The target is a bacterial selenoprotein: MNVKIEYCAPCGYRKRADAAAAALKEHLGMDAELVPGKGGVFRVYADGKEIIARAKGHFPSPEEIVAAVAGYKANG

The starting binder is a nanobody (VHH): QLQLVESGGGLVQAGGSMRLSCAASGTSDIDTMGWHRQAPGKQRELVAKIFRGSTEYDDSVKGRFTISRDNTKNTVYLQMNSLKVEDTAVYYCAAYRYGYGFEEYWGQGTQVTVSS

The predicted pose of the binder on its target:
């Protein structure tokens, strides 16, 4: 499984991406690829599929991101 | 297929309390539930969310609002105390399901009006 976190670097979302990656490592033993992007993005992909993202003015927590990746792995 | 039905809104005086409810039907497999609000002329913003007992609140409502969830009924509640005029908004229930991609569901909204 290939996990990628795309985050808006000029927006300062790197800390959120780092927290998500750390949680994925701690709870699932996974190393996520961090991909800098633009335009206010914060998206998590598993095997190229967007499985959770920033929406409606809020960010997914690291715990929610872990659950989304774990759920994709179990179903995919 | 998932339907969210909000209830409990209405008119309340500043300093008062109100409890919103949102029941999910059509599936029992919901990961995160929460509440957002949209005041006139503003964007819809998170108020509170709950995932496996973990809660998150907007700073403007901390200490005044409490989110809770009854998993046996797939129902989320928002207890709103010490209401202020600036809490006036349409409150939307939200539900998120993970594992098959990112699925988000919204209720139609319930008006909360706080009068001075």
């Amino acid at each position: 499984m290939n996990v990628k976190i795309e985050y808006c670097a000029p927006c300062g979302y790197r800390k959120r991406a780092d927290a998500a990656a750390a949680a994925l490592k701690e709870h699932l033993g996974m190393d996520a690829e961090l991909v800098p992007g633009k335009g206010g993005v914060f998206r998590v992909y598993a095997d190229g599929k967007e499985i959770i993202a920033r929406a409606k003015g809020h960010f997914p927590s690291p715990e929610e991101i872990v659950a989304a990746v774990a759920g994709y792995k179990a179903n995919g | 297929q998932l339907q969210l039905v909000e209830s409990g809104g209405g008119l309340v005086q500043a300093g008062g309390s109100m409890r919103l409810s949102c029941a999910a039907s059509g599936t029992s497999d919901i990961d995160t539930m929460g509440w957002h609000r949209q005041a006139p002329g503003k964007q819809r913003e998170l108020v509170a969310k709950i995932f496996r007992g973990s809660t998150e609140y907007d700073d403007s409502v901390k200490g005044r609002f409490t989110i809770s969830r009854d998993n046996t009924k797939n129902t989320v509640y928002l207890q709103m105390n010490s209401l202020k005029v600036e809490d006036t908004a349409v409150y939307y229930c939200a539900a998120y399901r993970y594992g098959y991609g990112f699925e988000e569901y919204w209720g139609q909204g319930t008006q909360v009006t706080v009068s001075s």

The site comprises the target's strand residues Lys49 to Ala53, a loop carrying Ala55, Lys56, His58 and Phe59, and a helical face running from Glu63 to Asn75. Numbering is sequential along each chain and follows no antibody scheme.

In the starting complex, the binder's Thr32, Lys49, Phe51 and Tyr98 gather around target Glu64, while its Ser54 hydrogen-bonds to target Glu63. The binder's CDR3 reaches both strand and helix, and its framework residues His36, Leu46 and Trp106 lie against the target loop. Every structure and binding outcome here is predicted by computation, not measured. Each mutant is built from the best design so far, called the baseline, and compared with it.

The first mutant combines K49R and F51L in CDR2. Binder Lys49 forms a salt bridge with target Glu64 and a hydrogen bond to the backbone of target Phe59, while binder Phe51 rests on the target's Glu63, Glu64 and Ala67. Predicted affinity falls sharply, and no reliable pose emerges. The bulkier charged group may fit poorly, or leucine may cover too little of the helix.

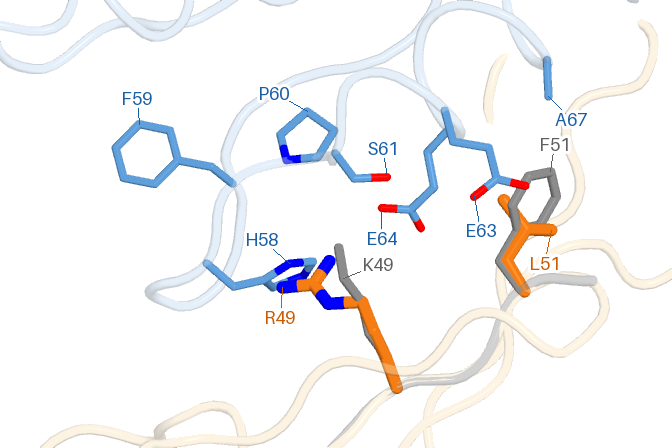
K49R and F51L laid onto the earlier pose, with old side chains gray, new ones orange, and target residues including Phe59, Glu64 and Ala67 blue. These views use one predicted model apiece and draw its polar contacts as dashes; the discussion ignores those that don't recur across predictions.

F51Y is next paired with G101Y in CDR3. Binder Phe51 lies on the target helix, whereas Gly101 only grazes the target's Lys49, Glu50 and Ile51. The mutant scores below the baseline. It cannot be placed with confidence, so contacts do not show which tyrosine is responsible.

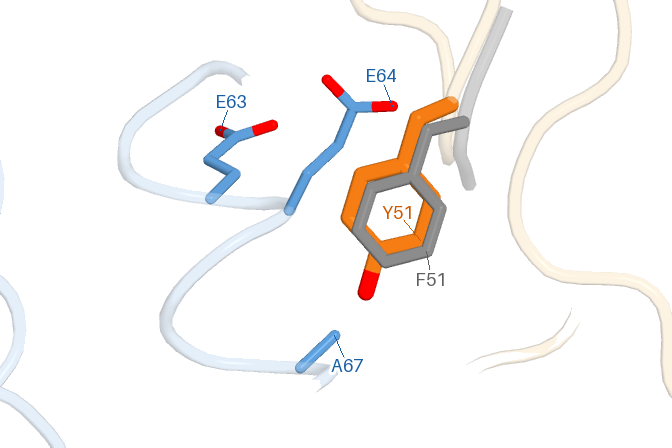
F51Y beside target Glu63, Glu64 and Ala67.

G101Y then appears with E104F, which replaces a CDR3 glutamate that just brushes target Ala55 and Lys56. Predicted affinity is essentially unchanged, and the baseline stays. Tyr101 finds no lasting partner, while Phe104 settles against target Ala55. Binder Lys49 gains a hydrogen bond to target His58 but loses its packing on Glu64, and binder Tyr100 meets target Tyr72. The new rings seem too peripheral to add much.

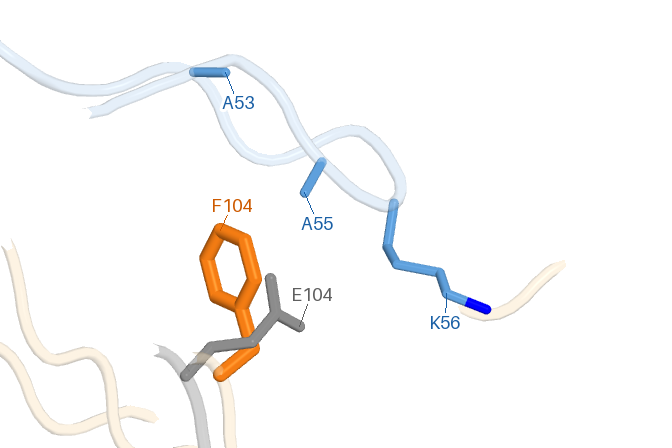
E104F with target Ala53, Ala55 and Lys56.

Another CDR3 mutant carries Y96F and E104D, removing the hydroxyl from a ring that lies on target His58 and shortening the acid near target Ala55 and Lys56. It scores far above the starting design and becomes the baseline. Phe96 keeps the His58 contact, and Asp104 rests on Ala55. Binder Gly99 gains a backbone hydrogen bond with target Ile51, and binder Lys49 bonds to His58.

There are apparent costs: binder Leu46 leaves His58, binder Lys49 loses its packing on Glu64, and binder Arg44 nears the like charge of target Lys56. A better seating of CDR3 may outweigh these, though this mutant cannot divide the credit between its replacements.

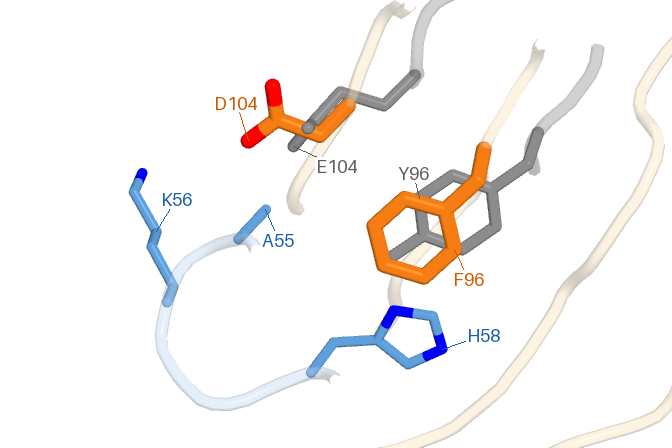
Y96F and E104D with target Ala55, Lys56 and His58.

Y98F and F102H alter two more CDR3 rings. In the new baseline, Tyr98 touches target Ile52, Glu64 and Ala68, and Phe102 covers target Ile51, Ile52, Ala53 and Ala55. The pair is computed to be strongly unfavorable and yields no dependable pose. A polar imidazole may suit the nonpolar strand poorly, but its effect is not isolated.

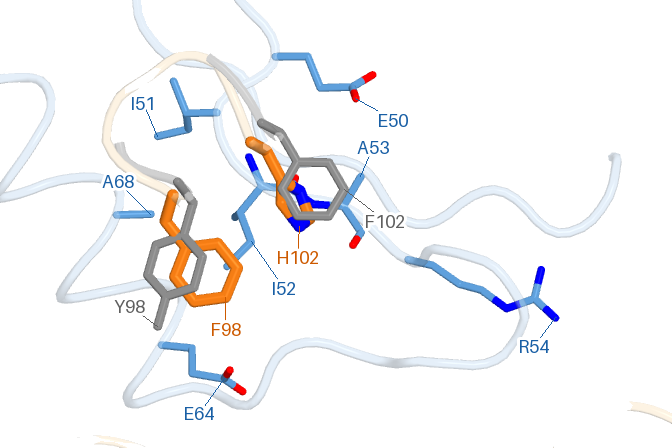
Y98F and F102H laid onto the earlier pose, near target Ile51, Ile52, Glu64 and Ala68.

F51E puts an acid in place of the binder ring on the target helix, while F96Y restores the hydroxyl near target His58. Together they are expected to hurt greatly, and the binding geometry is left uncertain. Repulsion from target Glu63 and Glu64 is plausible, although the hydroxyl may also contribute.

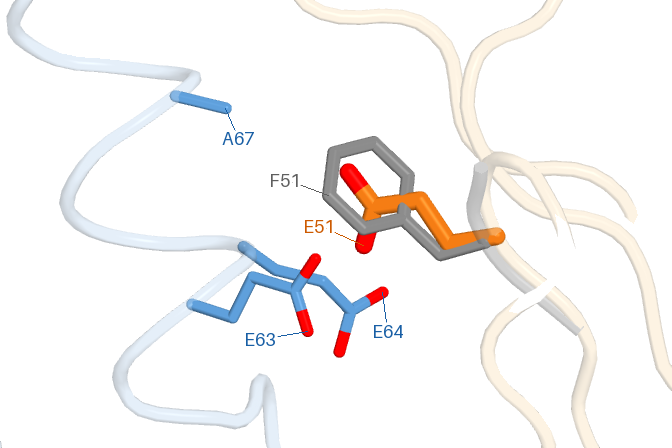
F51E laid onto the earlier pose, beside target Glu63, Glu64 and Ala67.

The single replacement F102T exchanges the ring covering target Ile51, Ile52, Ala53 and Ala55 for a small polar side chain. Predicted affinity falls steeply. Thr102 hydrogen-bonds to the backbone of Ala53, and the binder's Tyr98, Gly101 and Asp104 gain polar links to the target's His58, Glu50 and Lys56, respectively. However, binder Tyr98 leaves target Ala68, and binder Tyr100 leaves target Tyr72. Polar bonds, which must compete with water, apparently cannot repay the lost nonpolar packing.

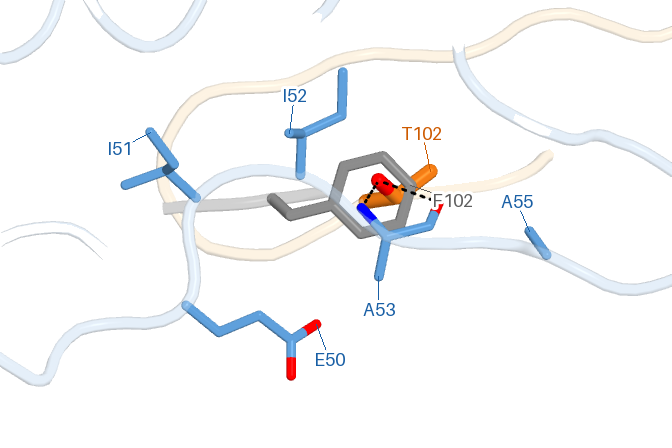
F102T with target Glu50 to Ala53 and Ala55.

G99Y adds a large side chain to the CDR3 glycine whose backbone pairs with that of target Ile51. This mutant scores far below the baseline. The backbone of Tyr99 bonds to target Asn75 instead, while binder Tyr100 and Phe102 lose touch with target Tyr72 and Ala53, respectively. Glycine probably permits a close approach or backbone conformation that tyrosine does not.

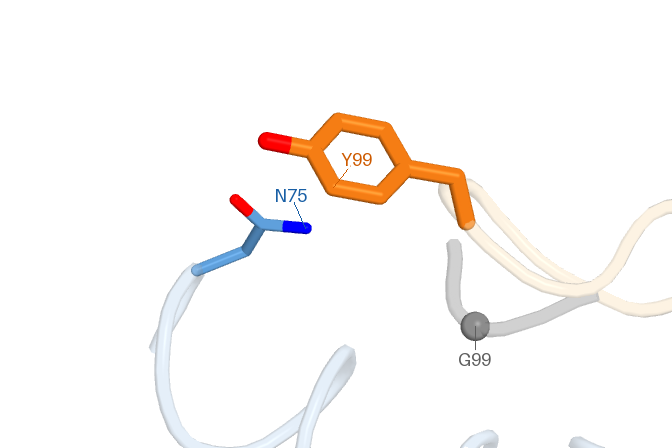
G99Y beside target Asn75, with the old binder laid onto the new pose.

With Y98L, a branched aliphatic group replaces the binder ring that meets target Ile52, Glu64 and Ala68. The replacement is computed to be highly unfavorable. No trustworthy pose is available to explain it, but hydrophobic character alone seems insufficient here.

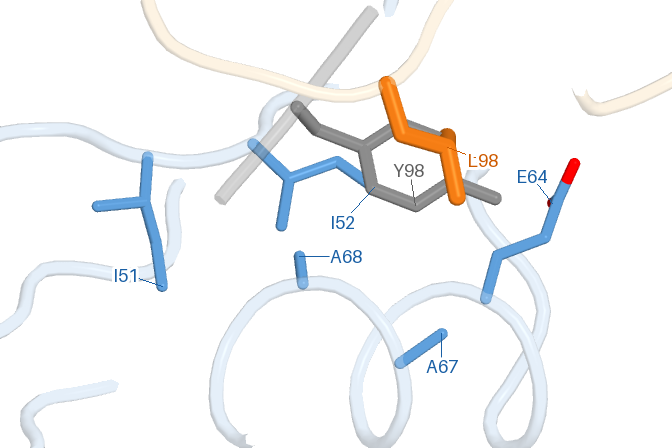
Y98L among target Ile51, Ile52, Glu64, Ala67 and Ala68.

F51P and F102S replace the binder's phenylalanines on the target helix and strand, respectively. Predicted affinity falls a long way, and the complex has no well-defined arrangement. Both replacements remove nonpolar surface, and proline may also distort the CDR2 backbone.

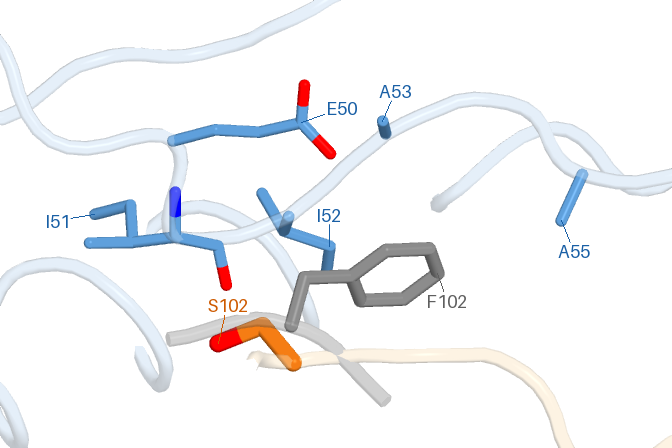
F102S laid onto the earlier pose, near target Ile51, Ile52, Ala53 and Ala55.

F51Y now comes alone, adding a hydroxyl to the ring on target Glu63, Glu64 and Ala67. It is expected to hurt considerably. Tyr51 retains Glu63 and Ala67 but loses Glu64. Binder His36 loses its packing on target His58, binder Lys49 its hydrogen bond to that residue, and binder Gly99 its bond to target Ile51. Accommodating the hydroxyl appears to disturb even distant parts of the interface.

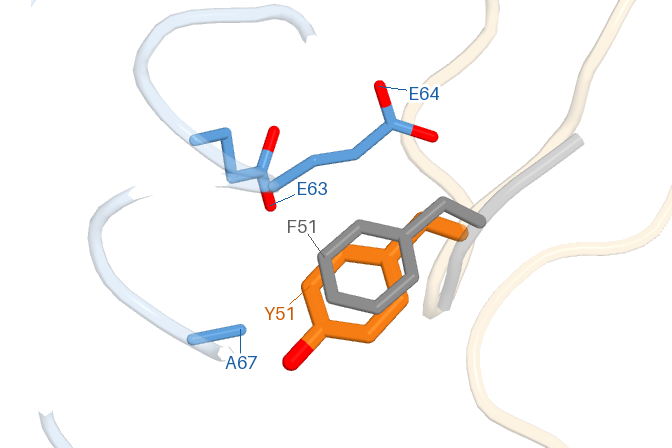
F51Y with target Glu63, Glu64 and Ala67.

G99F places a ring without a hydroxyl at the glycine that bonds to target Ile51. The result scores far below the baseline. Phe99 touches target Gly71, but the backbone bond is gone, as is the contact of binder Tyr100 with target Tyr72. The parallel with G99Y points to bulk or lost backbone freedom as the difficulty.

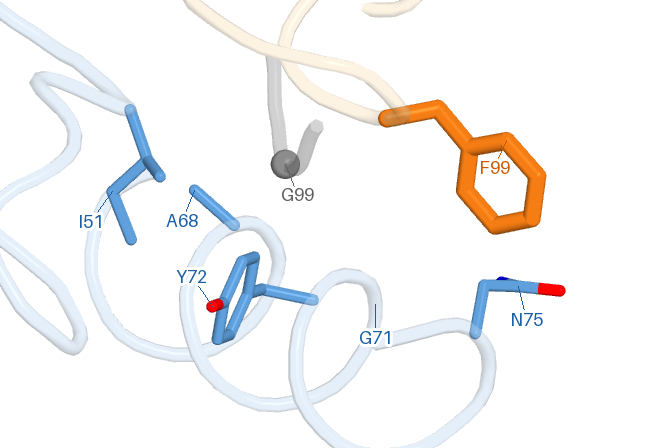
G99F with target Ile51, Gly71, Tyr72 and Asn75.

S54N changes the CDR2 serine that hydrogen-bonds to target Glu63, and Y98I changes the ring on target Ile52, Glu64 and Ala68. The combination is computed to be very unfavorable. Asn54 hardly reaches Glu63, whereas Ile98 keeps the old partners and adds target Ala67. Binder Asp104 gains a salt bridge to target Lys56, but Gly99 loses target Ile51 and Phe102 loses target Ala53. Either the missing serine bond or a displaced CDR3 could account for the result.

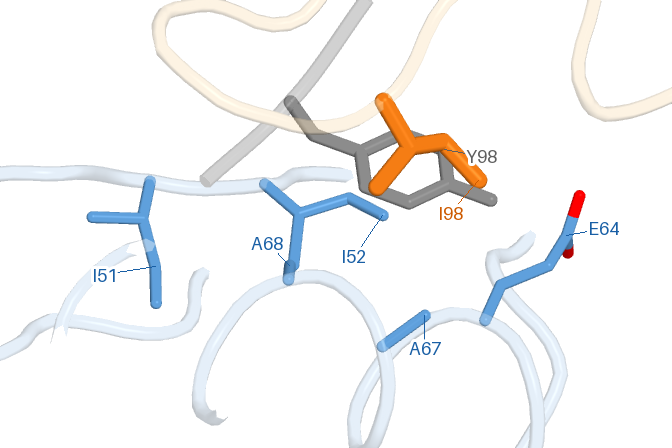
Y98I with target Ile52, Glu64, Ala67 and Ala68.

Y98F by itself removes only the hydroxyl from the ring touching target Ile52, Glu64 and Ala68. Predicted affinity rises, and the mutant becomes the baseline, carrying Y96F and E104D with it. Phe98 has the same partners, so contacts do not explain the gain. The tyrosine's original hydrogen bond to Glu64 is already absent from the preceding baseline, so removing the hydroxyl may spare the cost of burying an unpaired polar group. The result also implicates F102H in the earlier loss with Y98F.

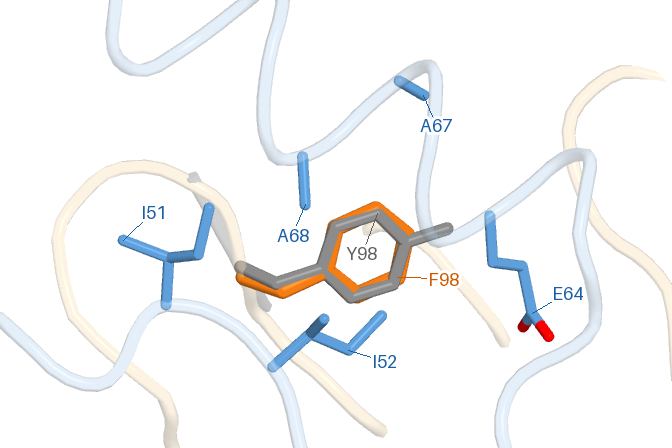
Y98F with target Ile52, Glu64 and Ala68.

F98W enlarges that same ring, and is joined by G99F at the glycine paired with target Ile51. This mutant scores far below the new baseline, and its pose shifts. Trp98 leaves target Ala68, reaches the target's His58, Phe59 and Pro60, and hydrogen-bonds to Glu64, while Phe99 lies on target Ala67 and Ala68. Binder Thr32 loses its packing on Glu64, and binder Lys49 parts from His58. The added bulk seems to create contacts at the expense of more useful ones.

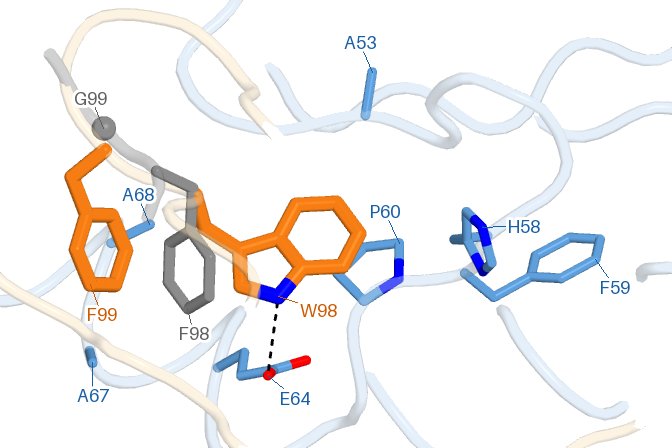
F98W and G99F near target His58, Phe59, Glu64 and Ala68, with the old binder laid onto the new pose.

S28I replaces a CDR1 serine that has no persistent contact with the target. The replacement is expected to hurt. Ile28 makes no such contact either, so the interface offers no explanation, though an effect on CDR1 conformation is possible.

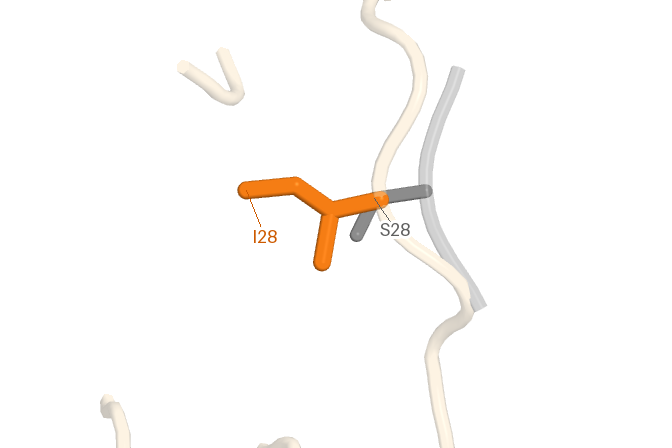
S28I, with no target residue close enough to be drawn.

F98R introduces a positive charge in place of the ring on target Ile52, Glu64 and Ala68. Predicted affinity falls heavily, and no credible pose results. Arginine could in principle pair with Glu64, but the nonpolar neighbors probably make a poor setting for its charge.

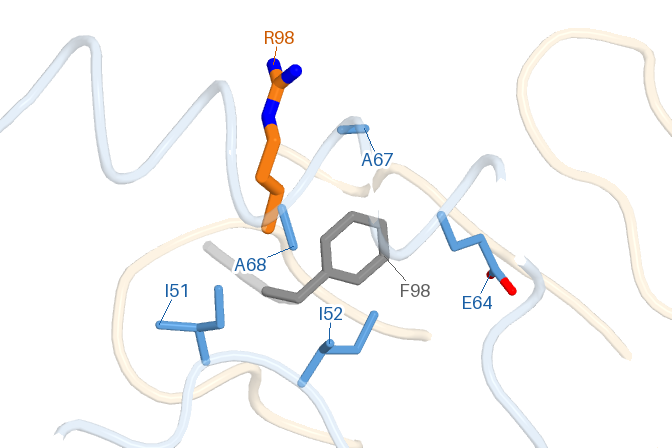
F98R with target Ile52, Glu64, Ala67 and Ala68.

F96Y, on its own, returns the hydroxyl to the binder ring against target His58. The reversal is computed to be strongly unfavorable. Tyr96 still meets His58, and binder Phe98 even adds target Ala67, so contacts do not account for the loss. The hydroxyl may be costly to strip of water. This comparison suggests that Y96F contributes substantially to the earlier gain with E104D.

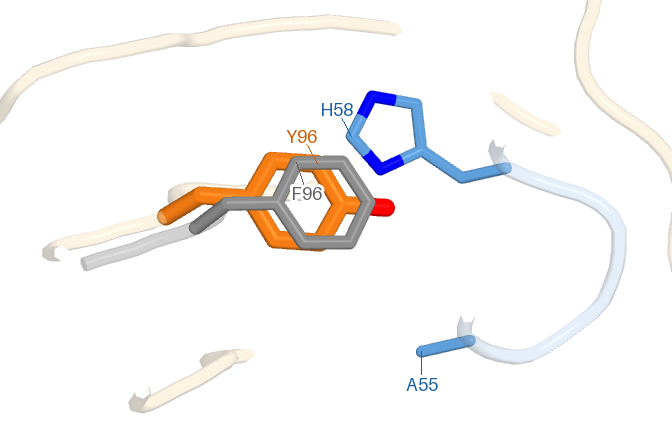
F96Y beside target Ala55 and His58.

The best design overall carries Y96F, Y98F and E104D, scores far above the start and has a confidently predicted interface: QLQLVESGGGLVQAGGSMRLSCAASGTSDIDTMGWHRQAPGKQRELVAKIFRGSTEYDDSVKGRFTISRDNTKNTVYLQMNSLKVEDTAVYYCAAFRFGYGFEDYWGQGTQVTVSS

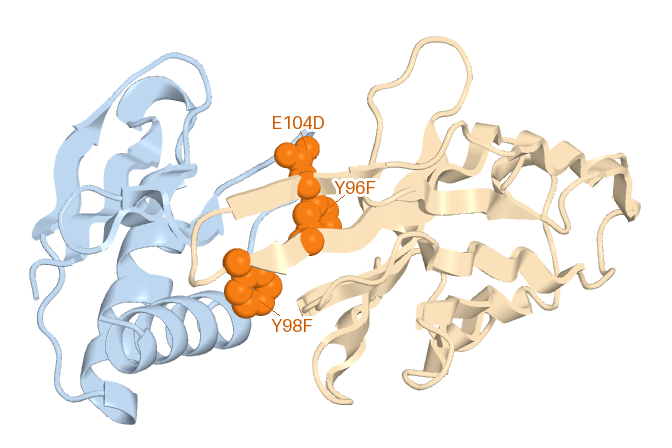
The final complex, with the target pale blue, the binder pale orange and the side chains that differ from the start as orange spheres.

The predictions favor a binder that presents plain phenyl rings to this target: Phe51 on the helix at Glu63, Glu64 and Ala67, Phe96 on His58, Phe98 between Ile52 and the helix, and Phe102 across Ile51 to Ala53 and Ala55. Phenylalanine scores above tyrosine at binder positions 51, 96 and 98, and far above threonine at 102. At position 99, glycine is favored over aromatic residues, probably because it lets the backbone pair with target Ile51.

Polar contacts surround these rings in the model. Binder Lys49 engages the target's His58, Phe59 and Glu64, while binder Thr32 and Ser54 hydrogen-bond to target Glu64 and Glu63, respectively. Binder Asp104 forms a salt bridge with target Lys56, and framework His36 and Trp106 rest on the target loop. No mutant isolates the value of these residues.

The predictions argue against adding hydroxyls or charges at the ring positions, trading the rings for smaller side chains, or crowding position 99. Additional hydrogen bonds and salt bridges are not expected to help when they come at the cost of this aromatic packing or the backbone pairing beside it.